Biochemist: How does the starting minibinder sit on its target, a DUF3997 domain-containing protein from Bacteroidota?

Target: MDKIVVMKTIKFYVSTSLLIALILQSCSSDYTKNLGNGYFYRFEASDLRDIHSENANGGEIPADVVSYDFDDDFIIAKQKPKLPQDPLYDKDYKYNRGDKEFYYWLIVKNENLVLGPLSLEEFNNQKIKYKIPNSLTLK

Starting design: GYVEISIWVPIGKVGVEAAMYPSLEDYAAYLREKMAEFLAQNGVTADVEVEADPKGGMFVITIRAKKEDSDKVPELAMEFKKDLYKREEEYSQ

In silico complex, binder last:
Amino acid sequence: MDKIVVMKTIKFYVSTSLLIALILQSCSSDYTKNLGNGYFYRFEASDLRDIHSENANGGEIPADVVSYDFDDDFIIAKQKPKLPQDPLYDKDYKYNRGDKEFYYWLIVKNENLVLGPLSLEEFNNQKIKYKIPNSLTLK
Amino acid sequence: GYVEISIWVPIGKVGVEAAMYPSLEDYAAYLREKMAEFLAQNGVTADVEVEADPKGGMFVITIRAKKEDSDKVPELAMEFKKDLYKREEEYSQ
């Protein structure tokens, strides 16, 4: 057996085990907030805040969610990309204006529709299209 | 409206105190009562549920509070957990 392959396999298992241990350790100080319809906000650190779904087709908003709001139908969020991204996210998200910009996200919960990462202009257009209430605000 | 916030307490981090109770469910009821009392002392009226999940190795504490109070809940919940762990450490010397 090639020593390089064995070492890569061992490093993979060690990395996986370390990730599980970090999740368990984070659970002692972390919290979640129910956003409805299987969506939840997950706080792991002041720069590791994301939004997930319990549903397989629900989608996600990757870290770092710096501001969000929600009601019975919608979630809106402002995000500054945290890189490198968590390898467990559904996608390798692309940020056309770089990782030092803010990006905006919209979830239509009943449709499991996750829109983002958006520019502010795109986000404002989507808010009009989906008739997002003015009571939902981002800081 | 109301918002639910969940936190976790590993059973192993409260093992000495939990063992003073006839069951994990009895200790969960104690945690529910004490968390609700702690939140009330800090100005937050909340419904608290605690589930013992021995297979997962955790107590799951779910706090249901009014939206206007919910921003205070995470910090208070972490303070409550710190106090629990401090007592466990004192039992262990």

Structural biologist: Every structure and binding outcome here is computed, not measured. The binder's first strand pairs with a target strand, with backbone hydrogen bonds from E4 to target N34 and from S6 to target T32. Binder I5, I7, W8 and P74 gather around target Y31. The binder's third helix reaches target S28 and S29, and its K67 forms a salt bridge with target D69. Each step modifies the parent, the best binder so far.

Biochemist: Explain what D to V at position 71 does to binding.

Structural biologist: It impairs predicted binding. D71, in the third helix, grazes target K33, while valine makes no lasting contact. Losing negative charge near that lysine may be the cost.

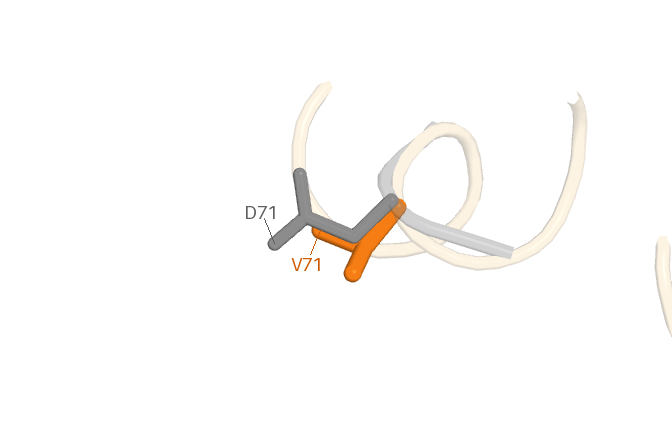
D to V at position 71, with the old side chain gray and the new orange; target residues, blue elsewhere, are too distant to draw. Here and below, any dashes link polar atoms that lie close in one sampled model; some don't hold up in repeat predictions, and the text doesn't count them.

Biochemist: Would K to F at position 67 bind less well than the parent?

Structural biologist: Yes, far less well in the prediction. Phenylalanine cannot keep this loop's salt bridge to target D69, but the variant has no reliable pose to establish the cause.

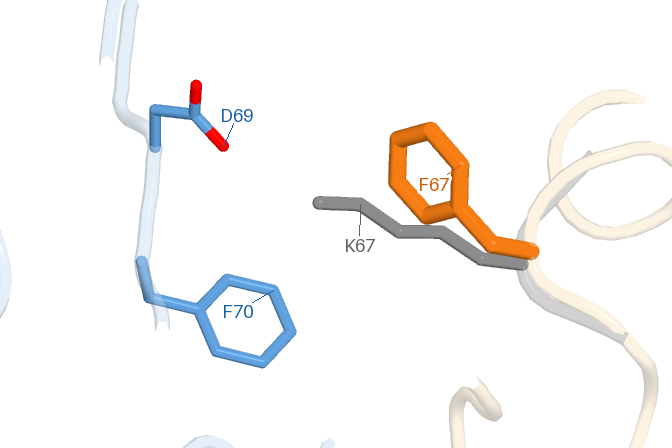
K to F at position 67, with target D69 and F70.

Biochemist: Summarise the consequence of Y to S at position 85.

Structural biologist: Essentially unaltered predicted binding, so the parent stays. The third helix loses a faint touch on target S28, while binder M78 settles against that serine.

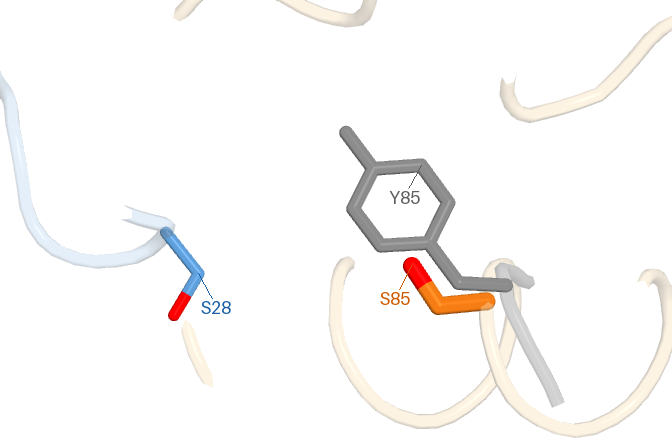
Y to S at position 85, with target S28.

Biochemist: Is binding impaired by I to Y at position 7?

Structural biologist: Yes, it is predicted to be. I7 rests against target Y31, and the variant cannot be placed with confidence. A bulkier, more polar ring may not fit there.

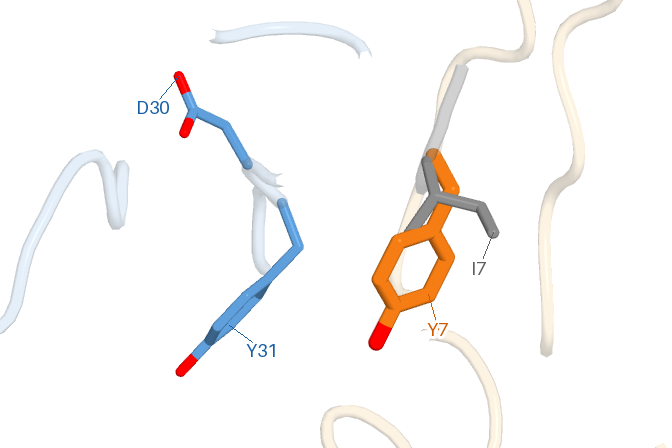
I to Y at position 7, with target D30 and Y31.

Biochemist: Weaker or stronger: I to L at position 5, K to L at 67, K to N at 81 and Y to F at 85?

Structural biologist: Far weaker, as modelled, with no dependable pose. The replacements alter residues contacting target Y31, K33, D69 and S28 at once, so none can be singled out.

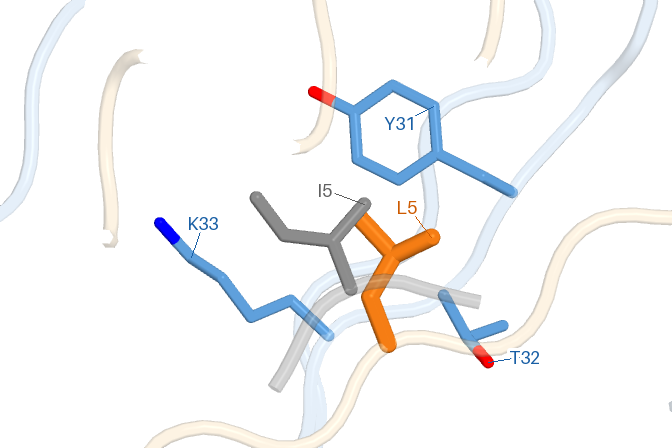
I to L at position 5, with target Y31, T32 and K33.

Biochemist: Explain the effect of E to K at position 4, I to V at 5, I to Y at 7 and K to R at 81.

Structural biologist: Together they greatly impair predicted binding. The original residues hold the target strand and S28, and the new arrangement is uncertain. Y7, harmful alone, plausibly contributes.

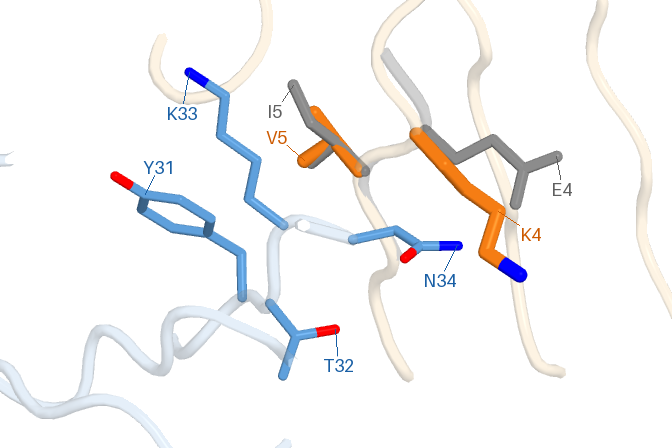
I to V at position 5 and E to K at 4, with target Y31 through N34.

Biochemist: Would S to P at position 6 bind less well?

Structural biologist: Yes, computed binding is much weaker, and no convincing pose emerges. S6 pairs with the backbone of target T32. Proline lacks an amide hydrogen and distorts strands, so it probably breaks that pairing.

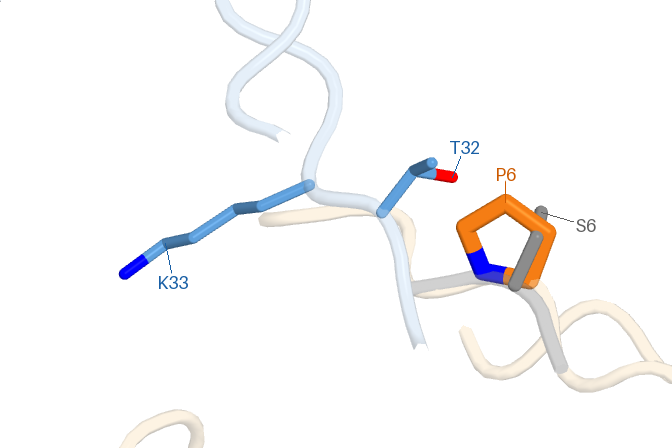
S to P at position 6, with target T32 and K33.

Biochemist: Summarise the consequence of I to Y at position 5.

Structural biologist: Little change in predicted binding. Tyrosine lies against target Y31 and K33, as isoleucine does. The binder shifts and loses the bridge from K67 to target D69, suggesting that bridge is dispensable.

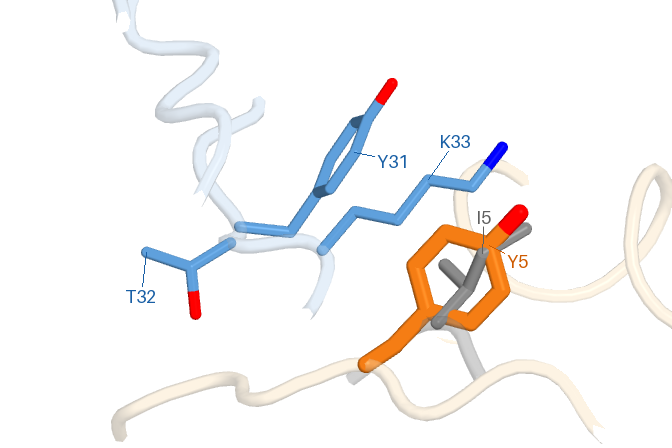
I to Y at position 5, with target Y31, T32 and K33.

Biochemist: Is binding impaired by V to A at position 3, E to R at 4, I to V at 5 and K to R at 13?

Structural biologist: No, it is predicted to be roughly preserved. A3 loses target F70 but keeps K33, V5 retains its packing, and R13 only brushes target L24 and Q25. R4 keeps the backbone bond to target N34, which needs no particular charge.

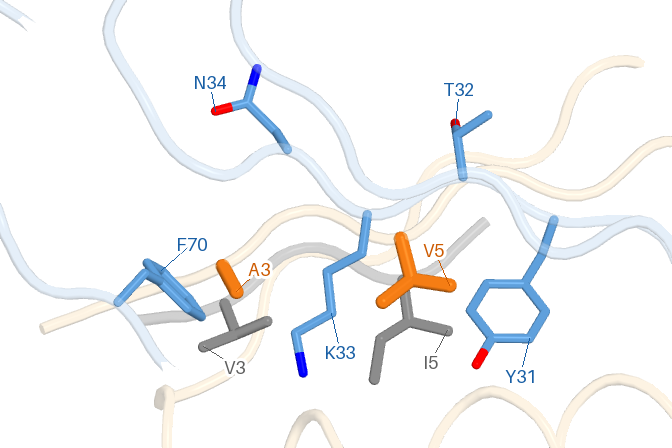
I to V at position 5 and V to A at 3, with target Y31, K33 and F70.

Biochemist: Weaker or stronger: W to H at position 8?

Structural biologist: Weaker, by prediction. Tryptophan covers target Y31 and T32, whereas histidine only skims target S26. The smaller ring probably cannot span that surface.

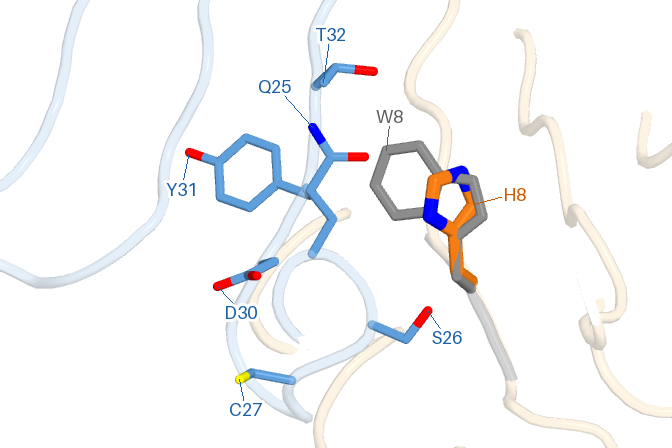
W to H at position 8, with target S26, Y31 and T32.

Biochemist: Explain what P to K at position 74 does.

Structural biologist: It sharply impairs modelled binding. P74, in the third helix, nestles against target Y31. A long, charged side chain may suit that spot poorly, though there is no trustworthy pose to check.

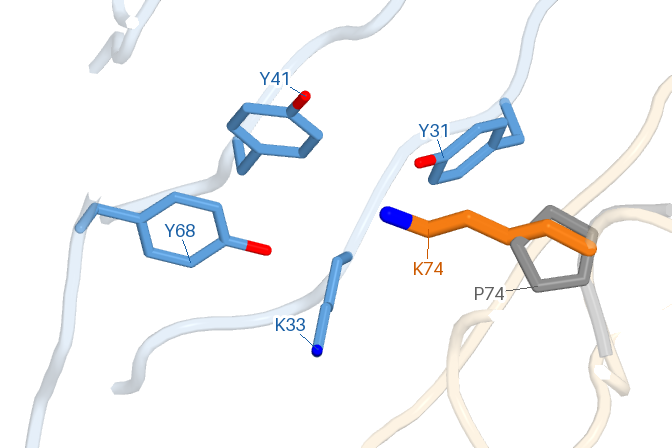
P to K at position 74, with target Y31, K33, Y41 and Y68.

Biochemist: Would V to A at position 3 alone bind less well?

Structural biologist: No, it is expected to bind about as well. Alanine gives up target F70 and scarcely reaches K33, while binder E4 gains a hydrogen bond to target N34. Valine's packing seems expendable.

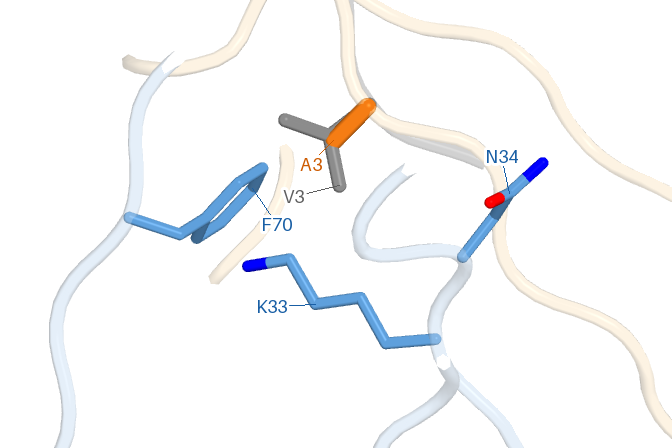
V to A at position 3, with target K33, N34 and F70.

Biochemist: Summarise the consequence of D to Q at position 71.

Structural biologist: Reduced predicted binding. Glutamine, like valine, loses the light touch on target K33. Both are neutral, which suggests that charge matters here more than polarity.

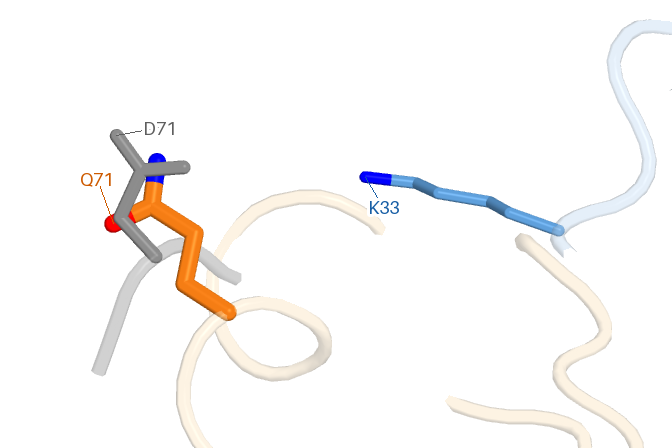
D to Q at position 71, with target K33.

Biochemist: Is binding impaired by S to D at position 70?

Structural biologist: Not at all; predicted binding is enhanced, and this becomes the parent. Serine, in the third helix, hardly meets target K33, but aspartate forms a salt bridge with it, the likely source of the gain. Binder E4 also adds packing and a hydrogen bond with target N34.

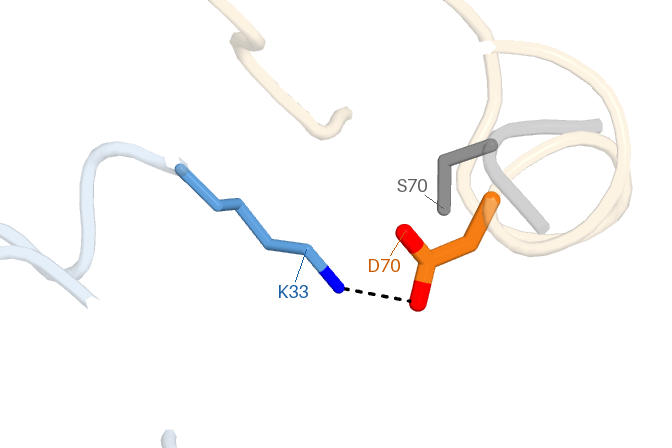
S to D at position 70, with target K33.

Biochemist: Weaker or stronger: M to S at position 78?

Structural biologist: Stronger, as computed, so S78 joins D70 in the parent. Methionine leans on target S29, while serine hydrogen-bonds to the backbone and side chain of target S28. A small hydroxyl seems better suited to this polar patch.

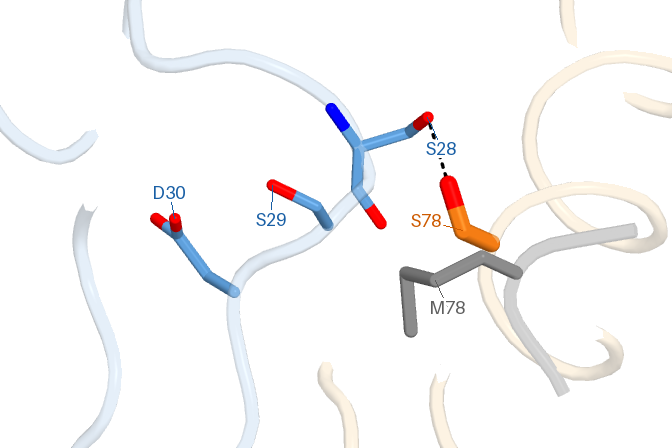
M to S at position 78, with target S28, S29 and D30.

Biochemist: Explain what W to Y at position 8 does.

Structural biologist: It leaves predicted binding about unchanged, so the parent keeps tryptophan. W8 here covers target D30, Y31 and T32. Tyrosine covers only T32 but hydrogen-bonds to it, perhaps an even trade.

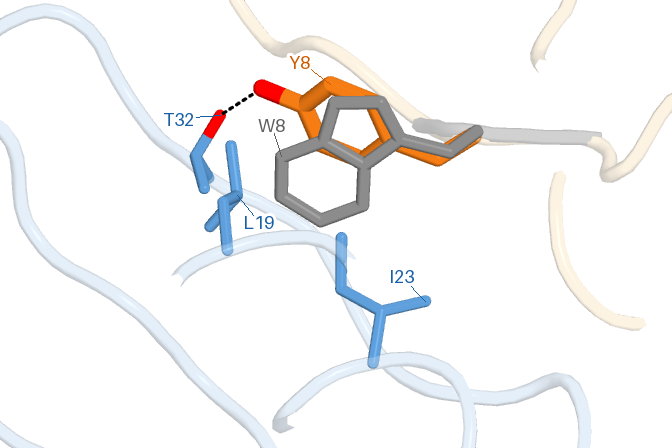
W to Y at position 8, with target L19, I23 and T32.

Biochemist: Would S to N at position 6 bind less well?

Structural biologist: Yes, less well in the model. Asparagine keeps the backbone pairing and adds a hydrogen bond to target T32, but the binder shifts and S78 loses its bond to the backbone of target S28. That loss may outweigh the gain.

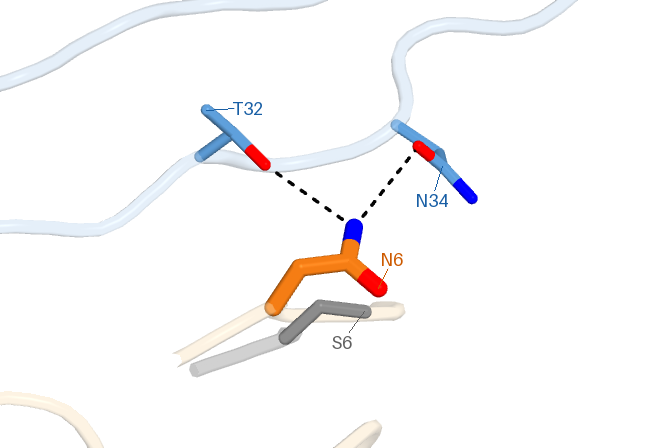
S to N at position 6, with target T32 and N34.

Biochemist: Summarise the consequence of S to N at position 6, W to Y at 8, D to S at 26 and K to R at 81.

Structural biologist: Enhanced predicted binding, and all four are kept. N6 adds hydrogen bonds to target T32 and N34. Y8 lies on target Y31 and T32, bonding to the latter. R81 keeps lysine's hold on target S28 and adds a salt bridge and a backbone hydrogen bond with target D30. Binder position 26 has no lasting contact either way. Meanwhile Y85 settles onto target S28, and I7 leaves target Y31. Arginine is a tempting explanation, but no step isolates it.

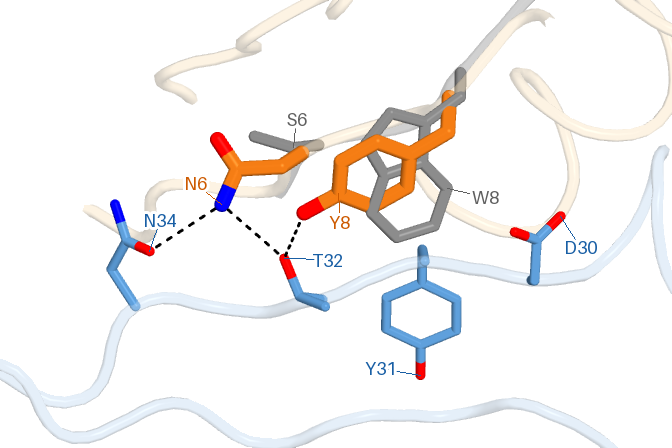
W to Y at position 8 and S to N at 6, with target D30, Y31, T32 and N34.

Biochemist: Which design is best overall?

Structural biologist: That one, carrying N6, Y8, S26, D70, S78 and R81. It is predicted to bind far better than the start, with a confidently modelled interface.

Final design: GYVEINIYVPIGKVGVEAAMYPSLESYAAYLREKMAEFLAQNGVTADVEVEADPKGGMFVITIRAKKEDDDKVPELASEFRKDLYKREEEYSQ

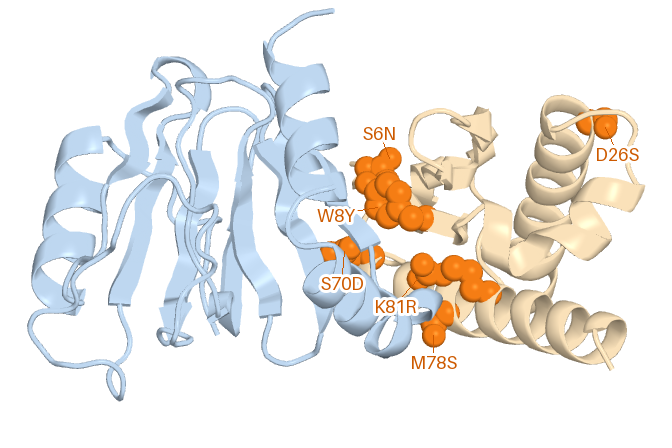
The final complex, with the target pale blue, the binder pale orange and side chains that differ from the start as orange spheres.

Biochemist: What does this target want from a binder?

Structural biologist: The predictions favor a strand whose positions 4 and 6 pair with the backbone of target N34 and T32. Around target Y31, they favor a hydrophobic or aromatic side chain at binder position 5, tryptophan or tyrosine at 8, and proline at 74. Along the third helix, they favor aspartates at 70 and 71 near target K33, serine at 78 for target S28, and a basic residue at 81, where arginine also reaches target D30. Positions 3 and 85 tolerate smaller residues.

They disfavor proline at 6, tyrosine at 7, histidine at 8, phenylalanine at 67, loss of the charge at 71 and lysine at 74. Context matters too: asparagine at 6 weakens predicted binding alone, yet belongs to the best combination.